Antibody Fv designs against a YolD-like family protein from Terribacillus saccharophilus

Target sequence: MNERGSIKWTSLMLPEHIQELKRLRQRQYDVNQPVLSEDQQEEIQRKVREAYESQAPVTVEYYENKRMHSVSGTIDKVNLTMRRVEISSRTGLDYITFNKISNIMFK

Starting Fv, with each chain numbered sequentially: VH: EVQLLESGGGLVQPGGSLRLSCAASGFTISSYIMSWVRQAPGKGLEWVSAINGGRGNTYYADSVKGRFTISRDNSKNTLYLQMNSLRAEDTAVYYCVKRSSKPPSSSNGDTESWGRGTTVTVSS VL: QSVLTQPPSVSEAPGQRVTIACSGSSSNLEFGLVSWYQQLPGKAPTLLIYYDDKRPSGVSDRFSGSKSGTSASLAISGLQSEDEADYYCAAMDVDTDLRVFGGGTKVTVL

Structure prediction before any mutation:
Amino acid sequence: MNERGSIKWTSLMLPEHIQELKRLRQRQYDVNQPVLSEDQQEEIQRKVREAYESQAPVTVEYYENKRMHSVSGTIDKVNLTMRRVEISSRTGLDYITFNKISNIMFK
Amino acid sequence: EVQLLESGGGLVQPGGSLRLSCAASGFTISSYIMSWVRQAPGKGLEWVSAINGGRGNTYYADSVKGRFTISRDNSKNTLYLQMNSLRAEDTAVYYCVKRSSKPPSSSNGDTESWGRGTTVTVSS
Amino acid sequence: QSVLTQPPSVSEAPGQRVTIACSGSSSNLEFGLVSWYQQLPGKAPTLLIYYDDKRPSGVSDRFSGSKSGTSASLAISGLQSEDEADYYCAAMDVDTDLRVFGGGTKVTVL
């Protein structure tokens, strides 16, 4: 129920009204990209370097398409020109730009 | 006490083949990056090949790619280097290396280890 | 030619400080993490410094590492005759995904 006053929605809601309510409901799950402090950004950079060097399993939290995501795997490649990491997981390869990473956790 | 014991070196003619072995004890070989590093007489260190823990992705120096194959047998806890089409420039001491797989924040007690090496001589 | 460049040799008197330079590029020393190895005569190499400036357990605090830009340095203070060895820097190179070594530096105690 998106609108409390619309519980008695007229028995004939127009299709375009339904599409607008659907669009508004989907936007309620949108999030802004987290703002990281300078210290947090430096910690992320260090963890990328450490994960690449060690090939240790990590979980990477990142922002994409107005949502927060998580992927677990190893950082197999780092592309300095494109400023991104490649994470190899059970489900395949994921490409994540440095500035989209909000956290890296070693497991 | 981590131990790495290389074997399989020897004298071989150019074009020949050798298989190096590295018997590991004190740790589980599949949990670490394992590598081969070689040193020609009077020269510096040269990284040759590595195999990652877990999935076992393999990597090779350009100088050996296509001729050498790194592998491991987890049931025997042993690393291998199959060397084919050997050349004079492959003459070296070959070291087995266990790399640390831990980040600095949790790296206490888990250090990199090198074997004593096995000598490969490629000569007519 | 080694990918990382080190001087072929350095020497100093006992008790003094010696430094060993290691020069590389943005894809190895600047981005990556530097390790240093000590190879005593007739022995296999051993890890001396990792992750630029960390010492493994059992390594004397007379050894220290540092890195700035594409250059790294190993310092040995209070130089002792037992420090006569070859020293190698190493790093991963992100363009090739290969581990690269310096050419090695022989330390002589005068």

All structures and binding effects described here were predicted by computation, and none was measured.

Design 1. Heavy-chain R99→K was paired with light-chain F31→I. R99 had formed a salt bridge with target E53, while F31 lay against target R49, V78 and L80 and hydrogen-bonded to R49 through its backbone. The pair was predicted to be severely damaging, so the starting Fv remained the parent sequence. No reliable complex emerged. Isoleucine may have covered less of the hydrophobic patch, or lysine may have matched E53 less well.

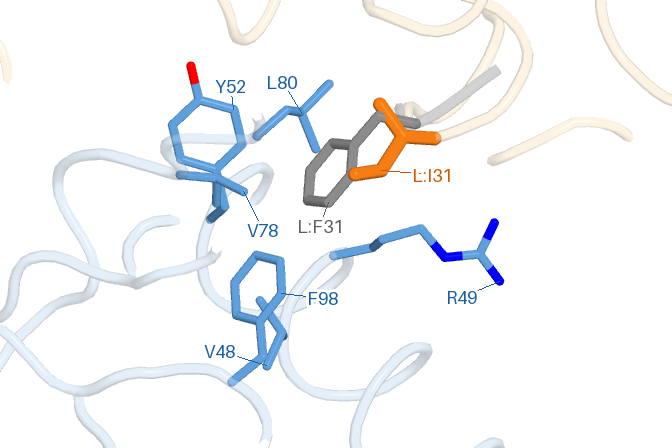
Light-chain F31→I near target R49, V78 and L80, with the old side chain gray, the new one orange and target residues blue. These views use one predicted model apiece and draw its polar contacts as dashes; some don't hold up in repeat predictions, and the text doesn't count them.

Design 2. The swaps were light-chain V94→R and D97→S. V94 had rested against target Y52 and L80, and D97 had hydrogen-bonded to Y52 and paired with target K77. Computed binding went down sharply, and the design was dropped. Its placement was uncertain, but adding a positive charge and removing a negative one near K77 was plausibly unfavorable.

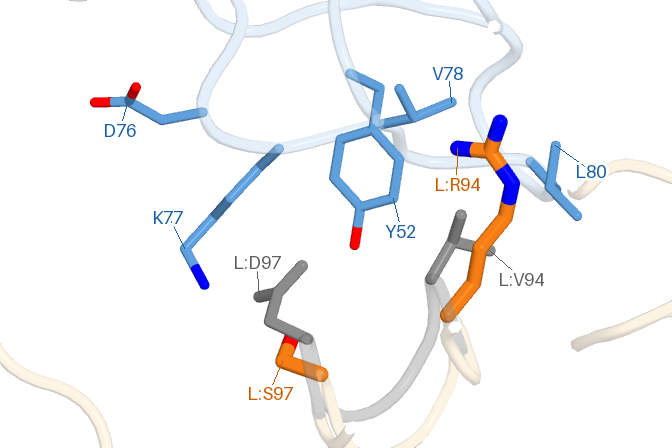
Light-chain V94→R and D97→S beside target Y52, K77 and L80.

Design 3. Heavy-chain G54→Y, at a position without lasting target contact, accompanied light-chain D97→N, at the partner of target Y52 and K77. Together they were predicted to boost binding, and this design became the parent sequence. Y54 lay against target P57 and G73. N97 kept the Y52 hydrogen bond and still touched K77, without the salt bridge. The new ring surface may have outweighed the lost charge pair.

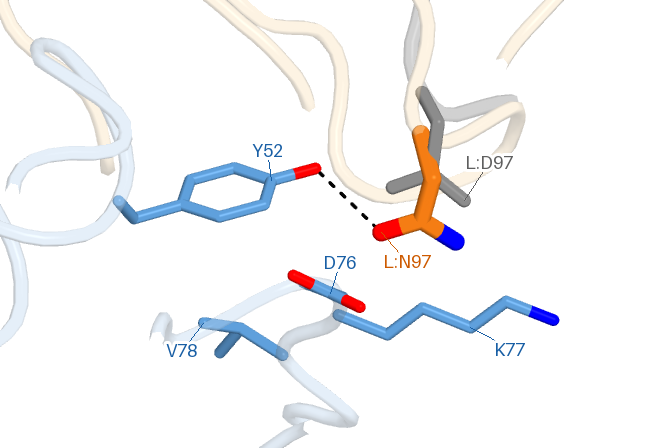
Light-chain D97→N among target Y52, D76, K77 and V78.

Design 4. The heavy chain received I29→V, Y54→G and R55→E. I29 had made no consistent contact, Y54 had covered target P57 and G73, and R55 had lain along target S88 and S89, hydrogen-bonding to the S89 backbone. Predicted binding fell steeply, and the swaps were discarded. No dependable binding mode was found. Losing the ring was a possible cause, inseparable here from the charge reversal.

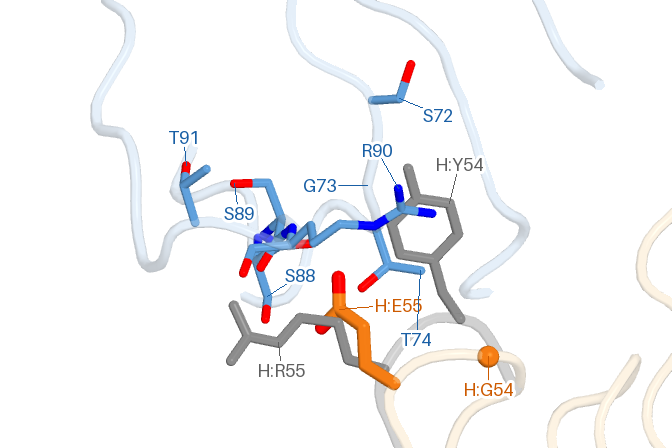
Heavy-chain R55→E and Y54→G near target G73, S88 and S89.

Design 5. Heavy-chain R55→L and S105→H were combined with light-chain Y51→A. R55 had contacted target S88 and S89, and S105 had hydrogen-bonded to target E50. Y51 had leaned on target E50 and E53 and bonded to the E50 backbone. The set was predicted to diminish binding greatly and was not kept. The complex was unresolved, though alanine would be expected to leave a gap against the target helix.

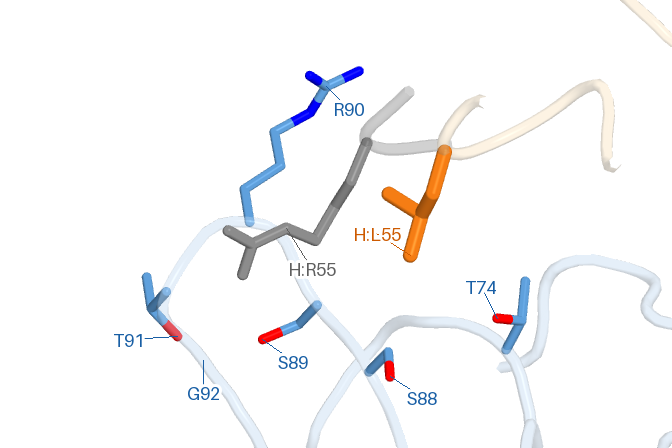
Heavy-chain R55→L beside target S88, S89 and R90.

Design 6. The light chain took F31→L, S35→T and Y51→R. F31 had covered target R49, V78 and L80, S35 had grazed target E53, and Y51 had sat against E50 and E53. Computed binding dropped far below that of the parent sequence, which stood. No credible arrangement was obtained. Removing two aromatic rings at once may have cost too much contact surface.

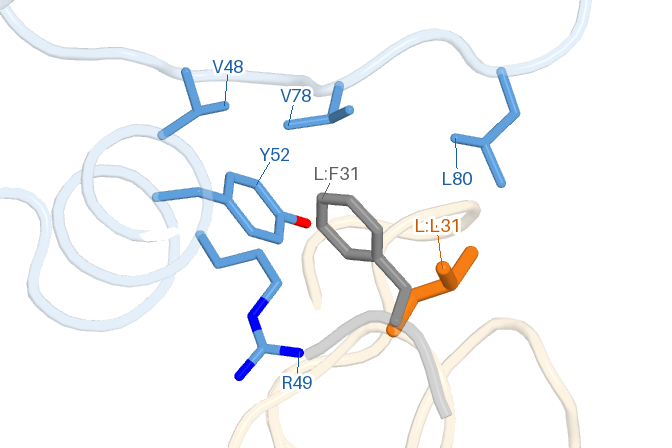
Light-chain F31→L facing target R49, Y52, V78 and L80.

Design 7. Heavy-chain Y54→K and Y59→F came with light-chain Y51→F. Y54 had touched target P57 and G73, Y59 had hydrogen-bonded to target D76, and Y51 to the target E50 backbone. These swaps were predicted to be highly damaging and were left behind. Without a trustworthy model of the complex, both the two lost hydroxyl bonds and the missing ring at 54 remained suspects.

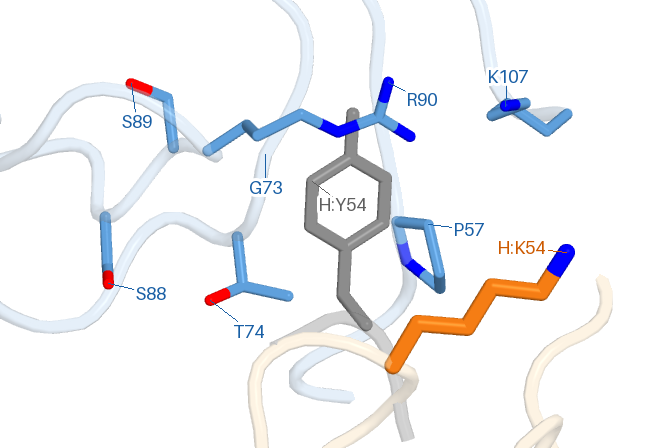
Heavy-chain Y54→K near target P57, G73 and S89.

Design 8. Heavy-chain N57→Q was joined by light-chain Y51→N. N57 had only brushed target D76 and S88, whereas Y51 had lain against target E50 and E53. A large loss of binding was predicted, and the parent sequence stayed. The Fv could not be placed reliably. Asparagine probably lacked tyrosine's reach and flat surface, although the glutamine could also have contributed.

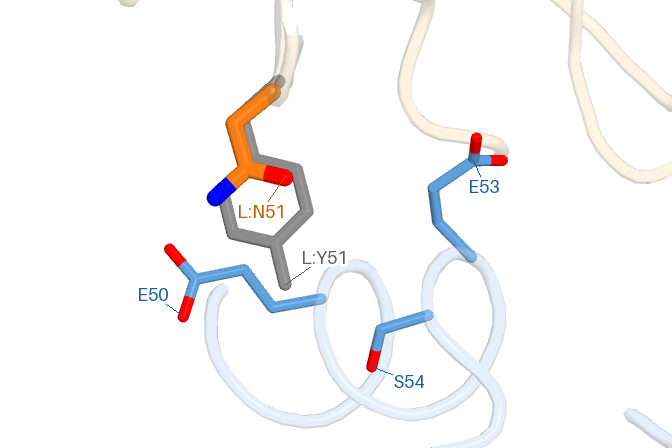
Light-chain Y51→N opposite target E50, E53 and S54.

Design 9. The swaps were heavy-chain N57→R and Y59→F and light-chain D93→Q. N57 had skimmed target D76 and S88, Y59 had bonded to D76, and the D93 backbone to target Y52. They were predicted to be tolerated, with essentially no change, and were not adopted. R57 formed salt bridges with target D76 and E86, F59 lost its hydrogen bond, and Q93 kept the backbone bond. Light-chain N97 lost K77 and now bonded to Y52 through its backbone. Gains and losses apparently cancelled.

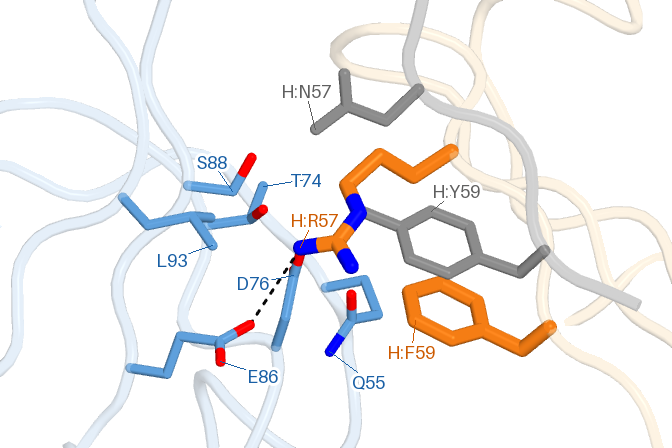
Heavy-chain N57→R and Y59→F around target D76, E86 and S88.

Design 10. The heavy chain received I33→A, Y54→H and R55→P. I33 had touched target Q55, Y54 target P57 and G73, and R55 target S88 and S89. Computed binding went down heavily, and none was retained. No convincing complex formed. Smaller side chains may have left gaps, and proline may have distorted CDR-H2.

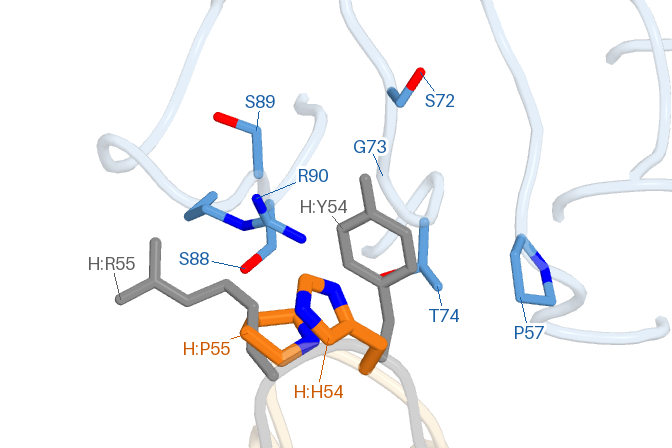
Heavy-chain Y54→H and R55→P near target P57, G73, S88 and S89.

Design 11. Heavy-chain I33→V, R55→S and P104→Y were made together. I33 had met target Q55, R55 had met target S88 and S89, and P104 had no persistent contact in the parent sequence. The combination was predicted to be advantageous and became the new parent sequence. V33 kept Q55, S55 kept only S88, and Y104 reached target E50. Light-chain V94 and N97 also gained contact with target V78. The added ring may have helped, and arginine at 55 was evidently dispensable in this combination.

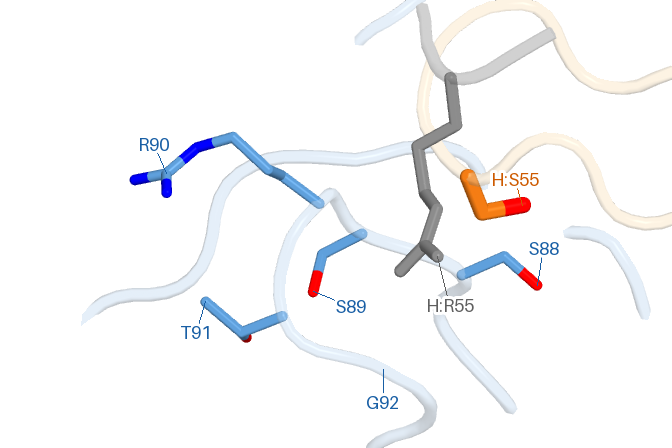
Heavy-chain R55→S beside target S88, S89 and R90.

Design 12. Heavy-chain Y54→E was paired with light-chain Y51→R. Y54 had covered target P57, S72 and G73, and Y51 target E50 and E53. The pair was predicted to diminish binding drastically and was set aside. The binding mode was undetermined. Although arginine might seem suited to two glutamates, both sites perhaps needed a ring more than a charge.

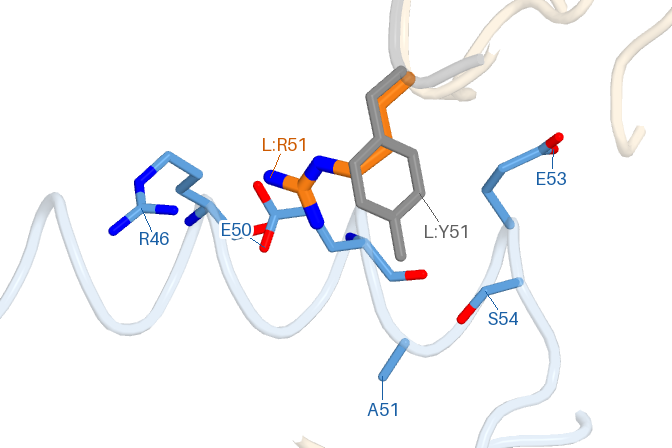
Light-chain Y51→R facing target E50, E53 and S54.

Design 13. The swaps were heavy-chain Y54→R and Y104→W. Y54 had lain over target P57, S72 and G73, and Y104 against target E50. Computed binding went down, so the parent sequence held. R54 touched only P57, and W104 met target F106 instead of E50. Reduced coverage at 54 or the changed partner at 104 could explain the decline.

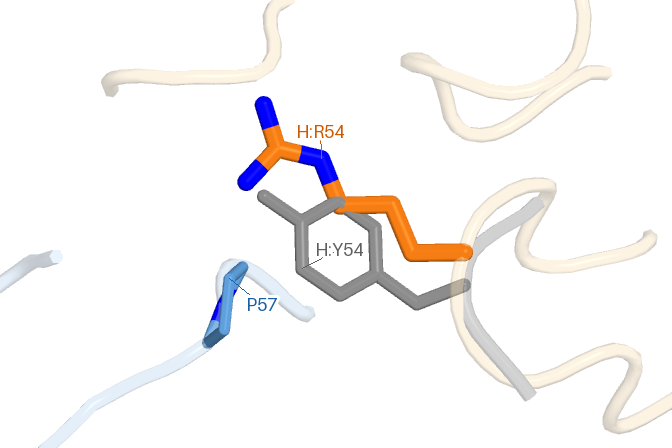
Heavy-chain Y54→R next to target P57.

Design 14. Heavy-chain K102→N was combined with light-chain E30→V and S35→T. K102 had made glancing contact with target A56 and K107, E30 had no regular partner, and S35 had hydrogen-bonded to target E53. The three were predicted to boost binding and were carried forward as the parent sequence. N102 lay against target F106 and bonded to the K107 backbone, the V30 backbone bonded to target R49, and T35 kept its E53 bond. Heavy-chain S100 gained a backbone bond with target S54, and heavy-chain Y54 reached target S89. These additions seemingly outweighed light-chain V94 losing target V78 and light-chain K67 approaching the like-charged R49.

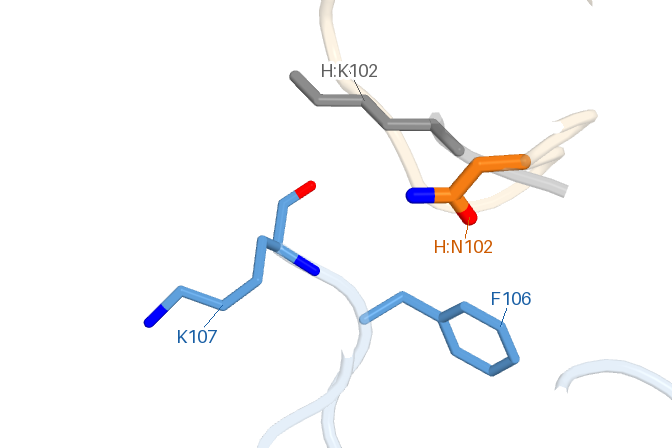
Heavy-chain K102→N beside target F106 and K107.

Design 15. Heavy-chain Y54→N came with light-chain R99→Y. Y54 had spanned target P57, G73, T74 and S89, and R99 had formed a salt bridge with target E53. The result was predicted to be very damaging and was not kept. N54 retained only P57 and T74, Y99 scarcely reached E53, and heavy-chain N52 lost its bonds to target T74 and D76. Heavy-chain R99 paired with E53, apparently without making up the loss.

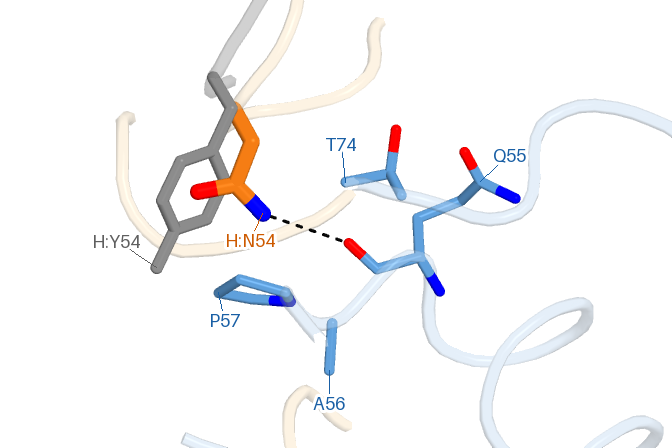
Heavy-chain Y54→N near target Q55, P57 and T74.

Design 16. The light chain took Y51→V and M92→K. Y51 had covered target E50, E53 and S54 and bonded to S54. M92 had rested on target Y52, with a backbone bond to E53. Predicted binding fell markedly, leaving the parent sequence unchanged. V51 touched only E50, while K92 stayed against Y52 and bonded to its backbone. Heavy-chain N52 traded target T74 and D76 for Q55, suggesting that the changes unsettled the wider fit.

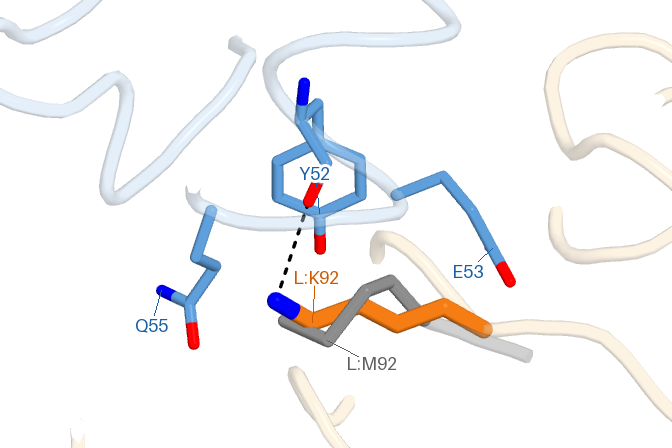
Light-chain M92→K beside target Y52, E53 and Q55.

Design 17. Heavy-chain Y32→F was paired with light-chain R99→L. Y32 had touched target P57, and R99 had been salt-bridged to target E53. Computed binding went down substantially, and the pair was dropped. F32 made no sustained contact, L99 hardly met E53, and heavy-chain N52, S100 and N102 each lost an interaction. As in design 15, the missing light-chain salt bridge was a likely contributor.

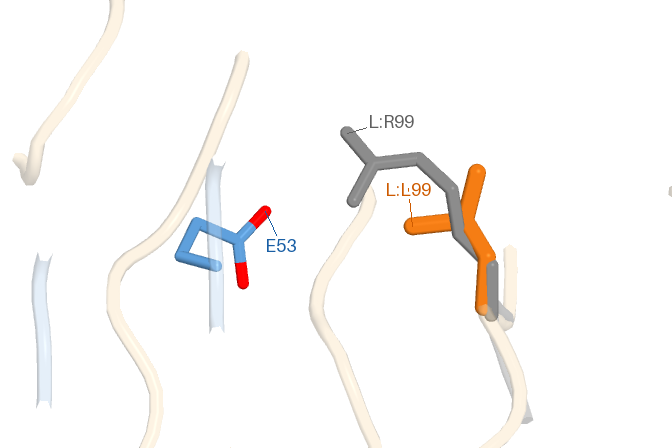
Light-chain R99→L opposite target E53.

Design 14 was the best overall, with a confidently modelled interface and far better predicted binding than the start. It carried heavy-chain I33→V, G54→Y, R55→S, K102→N and P104→Y, and light-chain E30→V, S35→T and D97→N.

Final sequence: VH: EVQLLESGGGLVQPGGSLRLSCAASGFTISSYVMSWVRQAPGKGLEWVSAINGYSGNTYYADSVKGRFTISRDNSKNTLYLQMNSLRAEDTAVYYCVKRSSNPYSSSNGDTESWGRGTTVTVSS VL: QSVLTQPPSVSEAPGQRVTIACSGSSSNLVFGLVTWYQQLPGKAPTLLIYYDDKRPSGVSDRFSGSKSGTSASLAISGLQSEDEADYYCAAMDVDTNLRVFGGGTKVTVL

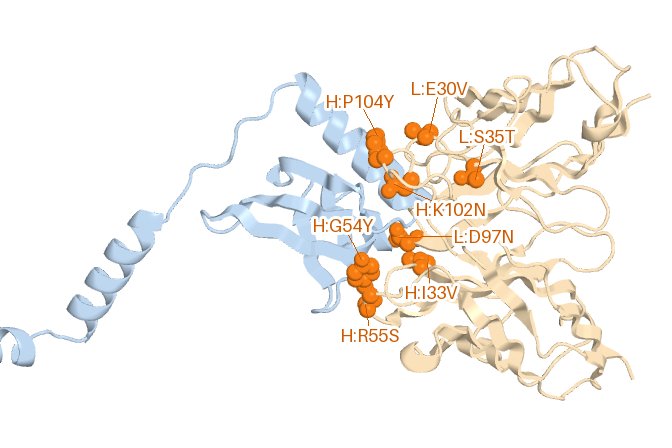
The final complex, with the target pale blue, the Fv pale orange and side chains that differ from the start as orange spheres.

Because swaps always came in groups, preferences at single positions remained inferences. Around the target helix, the predictions favored light-chain arginine at 99 and a small hydroxyl side chain at 35 for E53, and tyrosine at 51 across E50, E53 and S54. They also favored nonpolar light-chain F31, M92 and V94 around target Y52, V78 and L80, with N97 bonding to Y52.

On the heavy chain, they favored tyrosine at 54 over target P57 and G73, and hydrogen bonds from N52 and Y59 to target D76. Near target F106, the favored design had a neutral amide at 102 and a tyrosine at 104 that also reached E50. Small side chains sufficed at 33 and 55.

The predictions argued against replacing heavy-chain Y54 or light-chain F31, Y51 or R99, since every design that did so fared worse. Extra charge pairs alone gave no assurance of a predicted gain, and the improved designs added aromatic contact or backbone hydrogen bonds.